Side-chain changes in a nanobody designed against LolD

The target was the lipoprotein-releasing system ATP-binding protein LolD from Leptospiraceae.

Target sequence: MIRIRNLEKNYRIGSTFVNALKNVSLEVSESQFVTLMGPSGSGKSSLLNILASIDKPDQGSVEVFGFNLNTLTQKELNHYRRSTVGIIFQFFNLLPYLSALENVSLPLYLAGVPTNLAHKRAALCLEMVGLKERILHKPTELSGGEQQRVAIARSIVHNPKLLLADEPTGNLDSDTSHKIMELLLHLRKENGFTLWIVTHNPAIGSLGDLQIHMKDGKMLDES

Starting nanobody, numbered sequentially along the chain: QVQLQESGGGLVQAGGSLRLSCAASRSISSIVIMNWYRQPPGMQRELVATIIGRDVTHYADSVKGRFTISRDRARNTVYLQMNSLKPEDTGVYYCNAEEIDLYRGRTNSYWGQGTQVTVSS

Predicted complex (target, then binder):
Amino acid sequence: MIRIRNLEKNYRIGSTFVNALKNVSLEVSESQFVTLMGPSGSGKSSLLNILASIDKPDQGSVEVFGFNLNTLTQKELNHYRRSTVGIIFQFFNLLPYLSALENVSLPLYLAGVPTNLAHKRAALCLEMVGLKERILHKPTELSGGEQQRVAIARSIVHNPKLLLADEPTGNLDSDTSHKIMELLLHLRKENGFTLWIVTHNPAIGSLGDLQIHMKDGKMLDES
Amino acid sequence: QVQLQESGGGLVQAGGSLRLSCAASRSISSIVIMNWYRQPPGMQRELVATIIGRDVTHYADSVKGRFTISRDRARNTVYLQMNSLKPEDTGVYYCNAEEIDLYRGRTNSYWGQGTQVTVSS
């Protein structure tokens, strides 16, 4: 359960003051597929950043699977990220000198998981994304679609309850984009996580169980 | 902001050993990857060794079995033990720290000033 109540968020960018989120309220059930759409500047990235605990609310409350994001200490924040949230980006952000296996293992290395266990879990996740035969390859040896599959495996390796994706197919051609979306939906079905995709693509937006449209920092009523 | 200070470079005969040190200016809970690079004379900088987290290590093929990367977390220091040195190992050795933010999708990279290693025959 994700509960957002009267959420406000503002930024100061140089001399400019931006009201990024204006009184946003929303509830999302477990295992839902959420799509969040809107034009540039609508607040969709700000909302995702708050769910990822990159930013904090200025007003209101945000609760994600029992974590109150308004009040987390740094230790609680680390626990929230390690236990609850995974993130997929438009750009893959793979380390070029690490293999696919090692890139996927990275969240577990950071969490102090012994190497043999981290590699075992990472290999399983790479198999789940269809890369069983390429786990020792480095990013330069992988196509863009394969690199995104590695990034997806990395995002789920720690078994999150919420998977956040910011334009996850934005760097891919249309055929590869379809395959990546099919993979994400399959993984959600198999693993039971809530999938939250931010996108400007209407074809992707229309796939959501809950389709949210934003403009000027507000959620639009007629969804 | 992290500052890195290399030490331990110098002149050594082929077959000899050196131990490089890289001290970080503070404890680095957010920096998970430490690297050693080298730049041979007239060549591009190349990765030599990597340590991730506590003890996950990688080495360039040219140094495997001869070089060992390690870290002392209490002293915020990373070491490169270089054994069986060859003239080809000559170059400026740089310490590098990668501050990885998986949640913002970015990496901040910090570099030391470098330390010269010269291997004579």
């Amino acid at each position: 359960m994700i509960r957002i109540r009267n959420l406000e968020k503002n930024y100061r960018i140089g001399s400019t003051f931006v009201n990024a989120l204006k009184n946003v309220s929303l509830e999302v059930s477990e295992s839902q597929f959420v799509t969040l759409m809107g034009p540039s500047g609508s607040g969709k990235s700000s909302l995702l950043n708050i769910l990822a605990s990159i930013d904090k609310p200025d007003q209101g409350s945000v609760e994600v699977f029992g974590f109150n994001l308004n009040t987390l200490t740094q230790k609680e924040l680390n626990h929230y990220r390690r236990s609850t949230v995974g993130i997929i980006f438009q750009f893959f952000n793979l380390l070029p000198y690490l293999s696919a296996l090692e890139n996927v293992s990275l969240p577990l290395y950071l969490a102090g998981v012994p190497t043999n266990l981290a590699h075992k879990r990472a290999a399983l996740c790479l198999e789940m994304v269809g890369l069983k035969e390429r786990i020792l390859h480095k990013p330069t040896e992988l196509s863009g679609g394969e690199q995104q599959r590695v990034a997806i495996a990395r995002s789920i390796v720690h078994n999150p309850k919420l998977l956040l994706a910011d334009e996850p197919t934005g760097n891919l051609d249309s055929d590869t984009s379809h395959k990546i979306m099919e993979l994400l939906l399959h993984l959600r079905k198999e693993n039971g996580f809530t999938l939250w995709i931010v996108t400007h693509n209407p074809a992707i937006g229309s796939l959501g169980d809950l389709q949210i449209h934003m403009k000027d920092g507000k959620m639009l009523d007629e969804s | 902001q992290v500052q890195l200070q290399e030490s331990g470079g110098g002149l050594v005969q082929a077959g000899g050993s050196l131990r490089l040190s890289c001290a970080a200016s503070r404890s680095i809970s957010s920096i998970v990857i430490m690297n050693w690079y080298r730049q041979p004379p007239g060549m591009q900088r190349e990765l030599v060794a990597t340590i991730i987290g506590r003890d996950v290590t990688h080495y360039a093929d040219s140094v495997k079995g001869r070089f060992t990367i390690s870290r002392d977390r209490a002293r915020n220091t990373v070491y490169l033990q270089m054994n069986s040195l060859k003239p080809e190992d000559t170059g400026v050795y740089y310490c590098n720290a990668e501050e990885i933010d998986l949640y913002r999708g970015r990496t901040n990279s910090y570099w030391g000033q470098g330390t010269q290693v010269t291997v004579s025959s």

Binding was never measured, and all structures and outcomes described here were computed predictions.

The first variant, Ile100Ala in the binder's CDR3, was expected to make little difference, and the starting design remained the running best. Isoleucine had rested against target Leu95 and Leu106, whereas the shorter alanine made no lasting contact. This suggested that those hydrophobic contacts contributed little in the starting design.

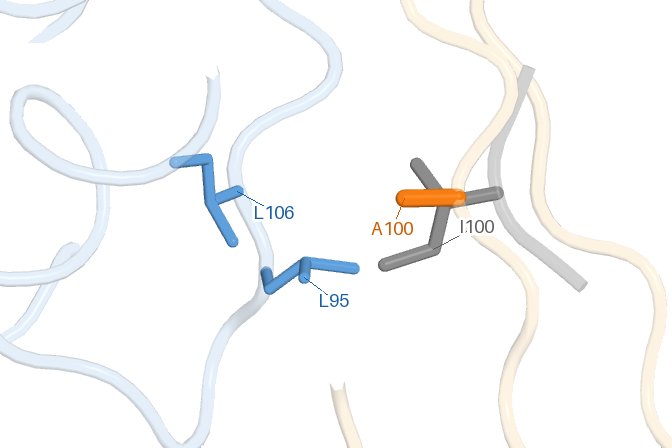
Ile100Ala is shown with the old side chain in gray, the new one in orange, and target Leu95 and Leu106 in blue. Throughout, dashed lines are the polar contacts of just the one model drawn; the discussion ignores those that don't recur across predictions.

Gly105Ser, also in CDR3, was expected neither to help nor to hurt, and was not kept. Glycine had hydrogen-bonded to target Asn93 through its backbone. Serine also bonded to Asn93 and added contact with target Phe89, but the extra contact brought no evident gain.

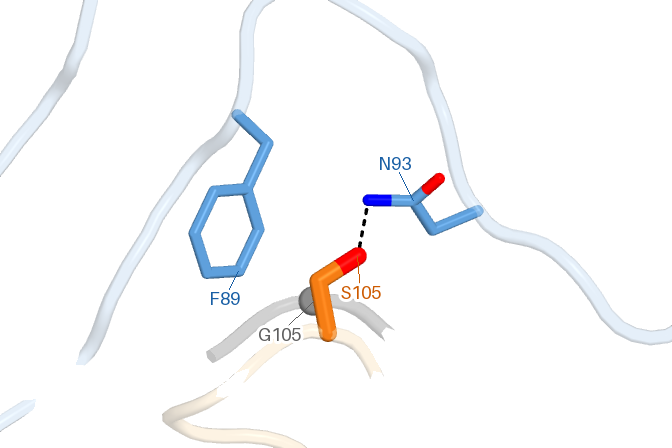
Gly105Ser is shown with target Phe89 and Asn93.

The CDR3 change Leu102Phe was expected to help, and this variant became the running best. Leucine had lain against target Pro107, Leu110 and Arg154, all in helices. Phenylalanine kept Pro107 and Arg154 and met Leu106 in place of Leu110, so its broad ring may have fitted this largely hydrophobic surface better. Elsewhere, binder Ile33 reached target Leu106, binder Asn35 gained a hydrogen bond to target Tyr97, and binder Arg104 no longer sat near the like charge of target Arg81. These shifts may also have contributed.

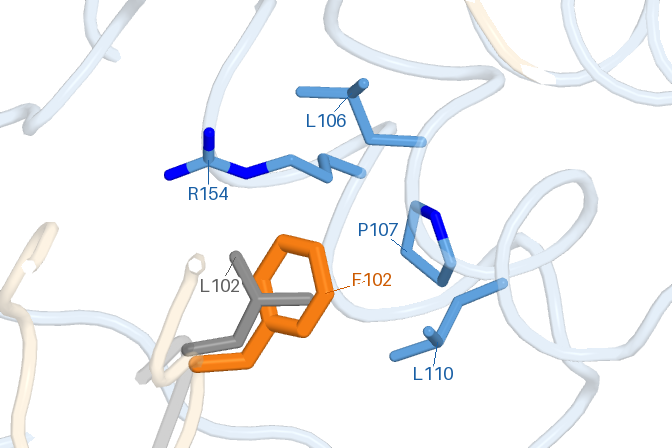
Leu102Phe is shown with target Leu106, Pro107, Leu110 and Arg154.

With Phe102 in place, Asn35His in CDR1 was expected to hurt and was dropped. Histidine, like asparagine, touched target Tyr97 and hydrogen-bonded to it, so the local contacts did not explain the result. Among other shifts, binder Val32 lost target Tyr109, binder Ile33 lost target Leu106, and binder Arg104 again approached target Arg81. These may have outweighed gains such as a hydrogen bond from binder Glu98 to Tyr97.

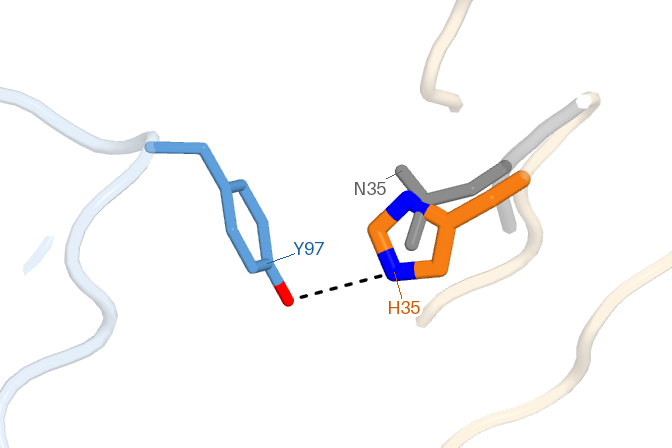
Asn35His is shown with target Tyr97.

For Arg54Lys in CDR2, no appreciable effect was expected, and the running best stood. Neither side chain held a consistent contact with the target, and the exchange preserved the positive charge.

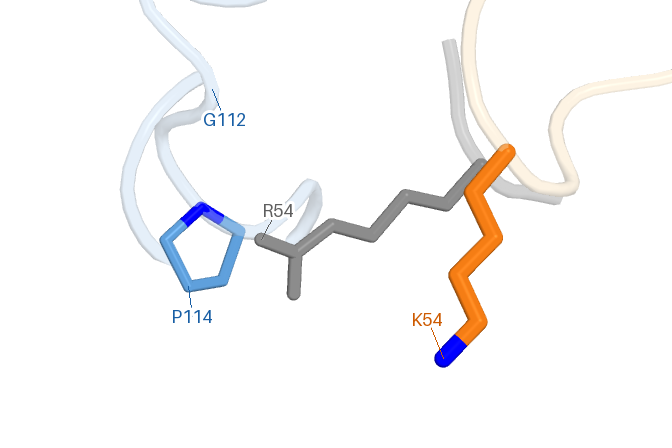
Arg54Lys is shown with target Gly112 and Pro114.

Ile100Lys was expected to hurt badly and was discarded. Isoleucine had contacted target Leu106 in the running best, but the lysine variant could not be placed reliably on the target, leaving its contacts unknown. Since alanine had been tolerated in the starting design, the likelier problem was the arrival of a long, charged side chain beside a hydrophobic surface, where shedding water would be costly.

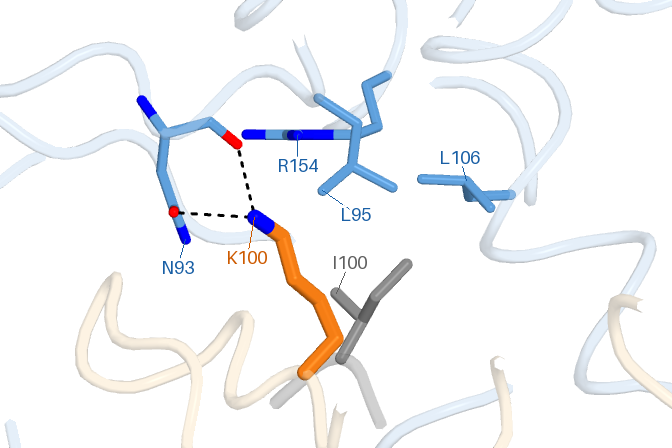
Ile100Lys is shown with target Asn93, Leu95, Leu106 and Arg154.

Gly105Ser, now made in the design carrying Phe102, was expected to hurt and was not kept. As before, serine replaced glycine's backbone bond to target Asn93 with a hydrogen bond of its own and touched target Phe89. These contacts did not explain the different outcome. A change that was neutral in one background had become unfavorable in another.

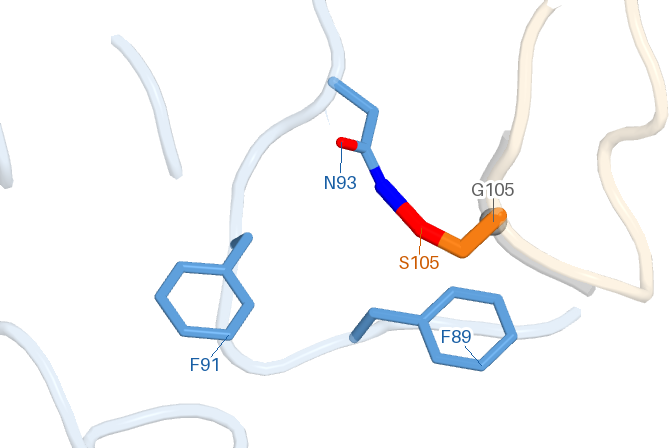
Gly105Ser is shown with target Phe89, Phe91 and Asn93.

In CDR2, Asp55Ser was expected to hurt, so aspartate stayed. It had formed a hydrogen bond with target Thr115, while serine had no stable partner on the target. Serine can form hydrogen bonds too, but it probably lacked the reach or geometry of the carboxylate.

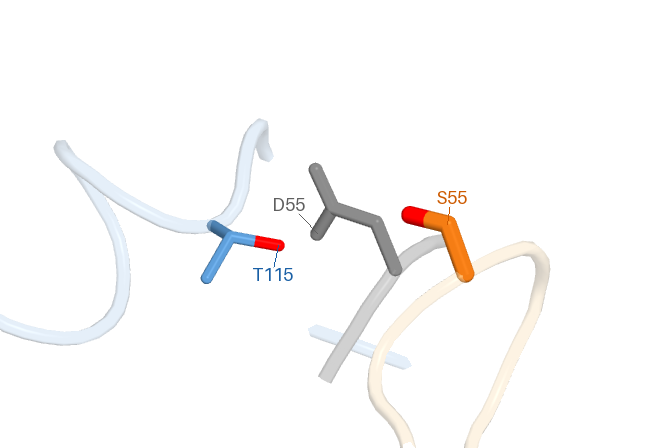
Asp55Ser is shown with target Thr115.

Gly53Ile, in the same loop, was expected to hurt considerably and was set aside. Glycine had made no persistent contact, whereas isoleucine pressed against target Tyr109. Binder Arg54 also reached Tyr109, and binder Phe102 reached target Leu110. However, binder Asp55 lost its bond to target Thr115, and binder Val32 and Ile33 lost target Tyr109 and Leu106, respectively. Making room for the new side chain may have displaced the surrounding loops.

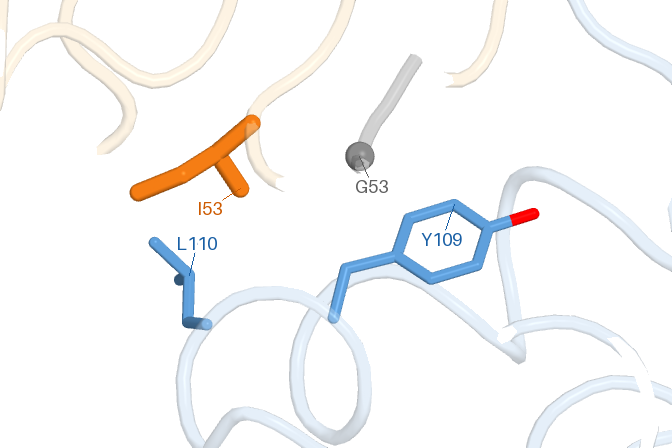
Gly53Ile is shown with target Tyr109 and Leu110.

Val56Phe, another CDR2 change, was expected to help, and it joined Phe102 in the running best. Valine had leaned on target Tyr109 and Thr115. Phenylalanine lay against target Glu102 and Tyr109, and its backbone hydrogen-bonded to Thr115. Binder Ser30 gained a bond to the backbone of target Leu110, while binder Ile52 and Arg54 reached target Leu106 and Gly112, respectively. The larger ring perhaps seated CDR2 well enough to offset the losses, which included the bond from binder His58 to target Glu102.

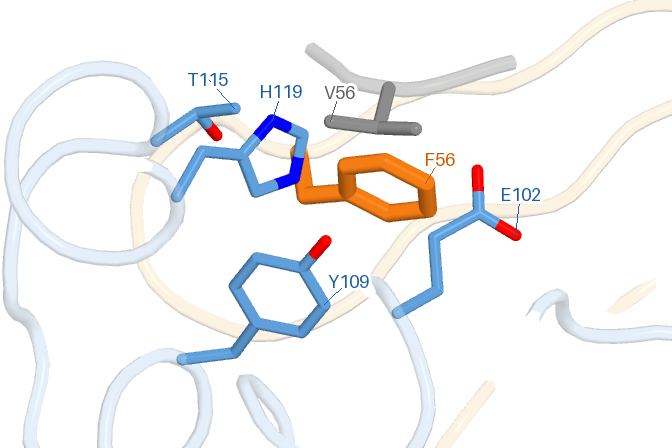
Val56Phe is shown with target Glu102, Tyr109, Thr115 and His119.

The next variant, Tyr103Phe in CDR3, was expected to be about neutral, and tyrosine was retained. Tyrosine had nestled against target Ile54, Arg81, Val85 and Ile87 and bonded to the backbone of Arg81. Phenylalanine lost that bond, kept the packing and added target Ala52. The ring therefore seemed to matter more than its hydroxyl group.

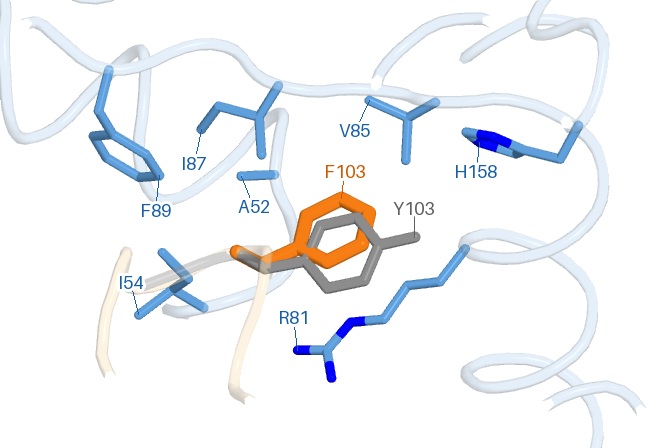
Tyr103Phe is shown with target residues including Ala52, Ile54, Arg81, Val85 and Ile87.

Gly53Met was expected to hurt severely and was not carried forward. In this running best, glycine only grazed target Tyr109, and methionine made fuller contact with it. Binder Val32 and Ile33 gained contacts, but those that binder Ser30, Ile52 and Arg54 had acquired with Phe56 disappeared. Flexible methionine and branched isoleucine had both fared poorly, suggesting that the loop needed glycine's small size or its unusual backbone freedom.

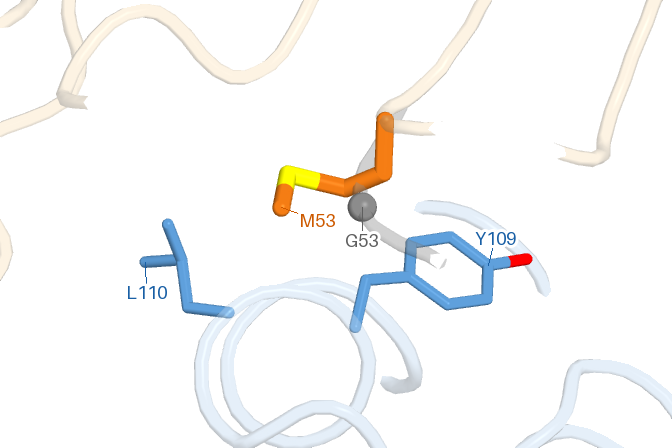
Gly53Met is shown with target Tyr109 and Leu110.

In CDR1, Ile33Phe was expected to hurt greatly, leaving the running best unchanged. Isoleucine had only brushed target Leu95, Tyr97 and Leu106. Phenylalanine settled on Leu95, but binder Asn35 lost its hydrogen bond to Tyr97 and binder Glu98 lost its packing there. The bond from binder Ser30 to target Leu110 also went. The added bulk probably disturbed the arrangement around Tyr97.

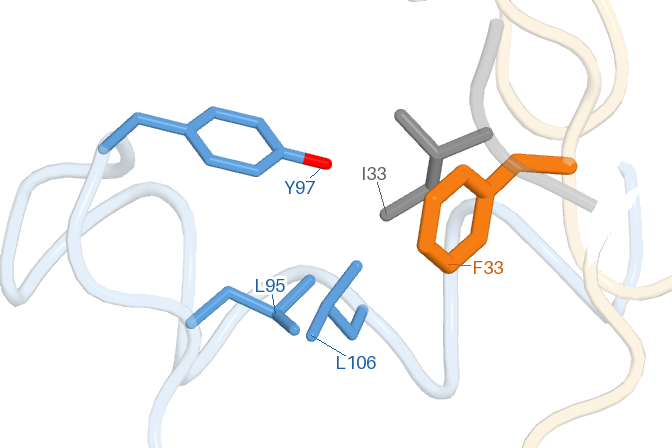
Ile33Phe is shown with target Leu95, Tyr97 and Leu106.

The CDR2 change Asp55Arg was expected to hurt a great deal and was rejected. Aspartate had bonded to both the backbone and the side chain of target Thr115. Arginine lay against target Pro114 instead, and the backbone bond from binder Phe56 to Thr115 was among the other losses. Together with the serine variant, this pointed to a need for a well-placed hydrogen-bond acceptor, which an arginine side chain cannot supply.

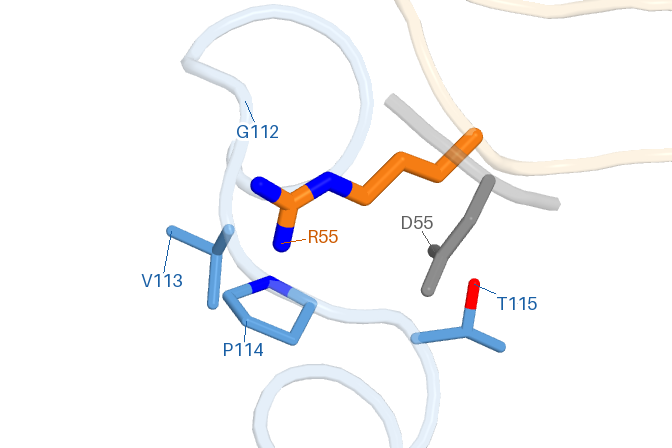
Asp55Arg is shown with target Gly112, Val113, Pro114 and Thr115.

Gly105Asn in CDR3 was expected to help, and it entered the running best alongside Phe56 and Phe102. Where glycine had offered only a backbone bond to target Asn93, asparagine packed against target Phe89 and Asn93 and hydrogen-bonded to Asn93 and to the backbone of target Phe91. Binder Thr107 also gained a bond to Asn93. Serine had reached Phe89 and Asn93 without benefit, so the advantage plausibly came from the longer amide and the wider hydrogen-bond network it supported.

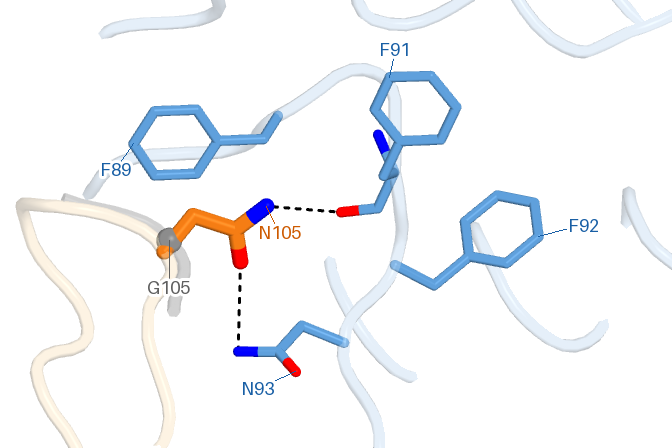
Gly105Asn is shown with target Phe89, Phe91, Phe92 and Asn93.

At the neighboring position, Arg104Gly was expected to hurt, and arginine was kept. It had rested on target Ile54 and bonded to that residue's backbone, whereas glycine only skimmed target Asn93, Leu106 and Arg154. Although some contacts formed elsewhere, binder Asn35 and Glu98 lost their bonds to target Tyr97. Removing the hold on Ile54 may have let the binder shift more widely.

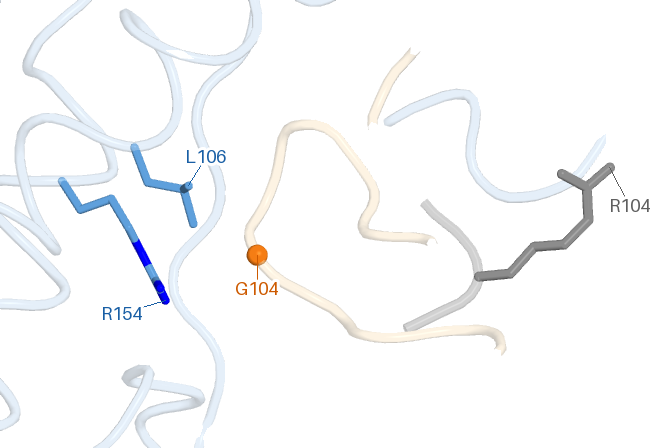
Arg104Gly is shown with target Leu106 and Arg154, with the old binder superimposed on the new pose.

Little effect was expected from Ile31Val in CDR1, and it was not adopted. Both side chains made only glancing contact with target Leu110, so trimming a carbon at this position apparently mattered little.

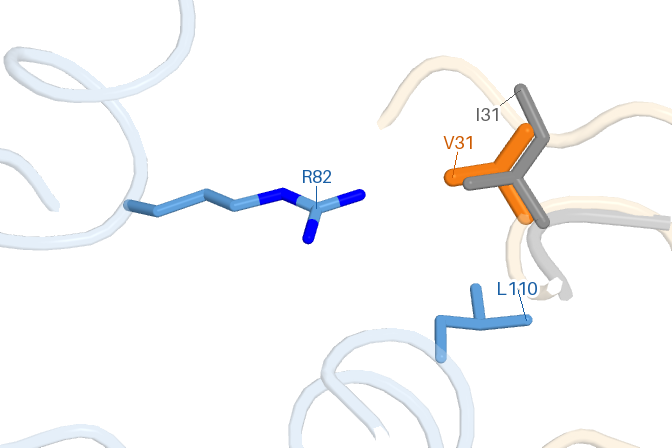
Ile31Val is shown with target Arg82 and Leu110.

The best design overall carried Val56Phe, Leu102Phe and Gly105Asn. Together these changes were expected to help greatly relative to the start, and the interface was predicted with confidence.

Final nanobody: QVQLQESGGGLVQAGGSLRLSCAASRSISSIVIMNWYRQPPGMQRELVATIIGRDFTHYADSVKGRFTISRDRARNTVYLQMNSLKPEDTGVYYCNAEEIDFYRNRTNSYWGQGTQVTVSS

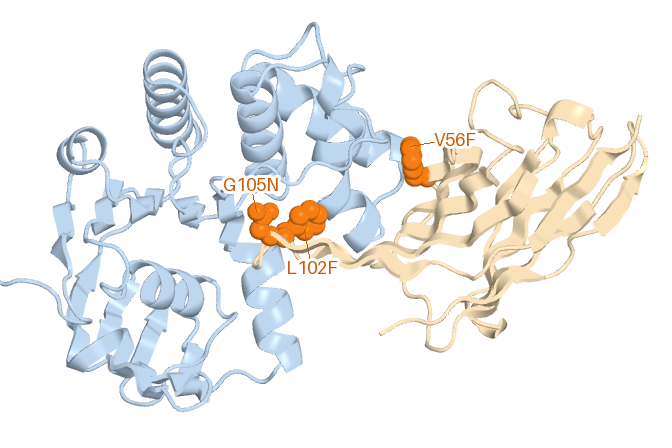
The whole final complex is shown with the target in pale blue, the binder in pale orange, and the side chains changed by Val56Phe, Leu102Phe and Gly105Asn as orange spheres.

The predictions favored a binder whose CDR2 and CDR3 carried most of the interface. They preferred aromatic rings at binder positions 56 and 102, against the target's helical surface from Glu102 to Leu110, and accepted either tyrosine or phenylalanine at binder position 103, beside target Val85 and Ile87. Around this packing they favored well-placed polar groups: binder Asp55 at target Thr115, binder Asn105 at target Phe91 and Asn93, binder Arg104 at the backbone of target Ile54, and binder Asn35 at target Tyr97.

Conservative changes at binder positions 31 and 54 made little difference. The predictions argued against bulk in place of binder Gly53, a large ring at 33, histidine at 35, lysine at 100, and the loss of Asp55 or Arg104. Above all, they favored added contact that left the hydrogen bonds to target Tyr97 and Thr115 intact and did not crowd the neighboring loops.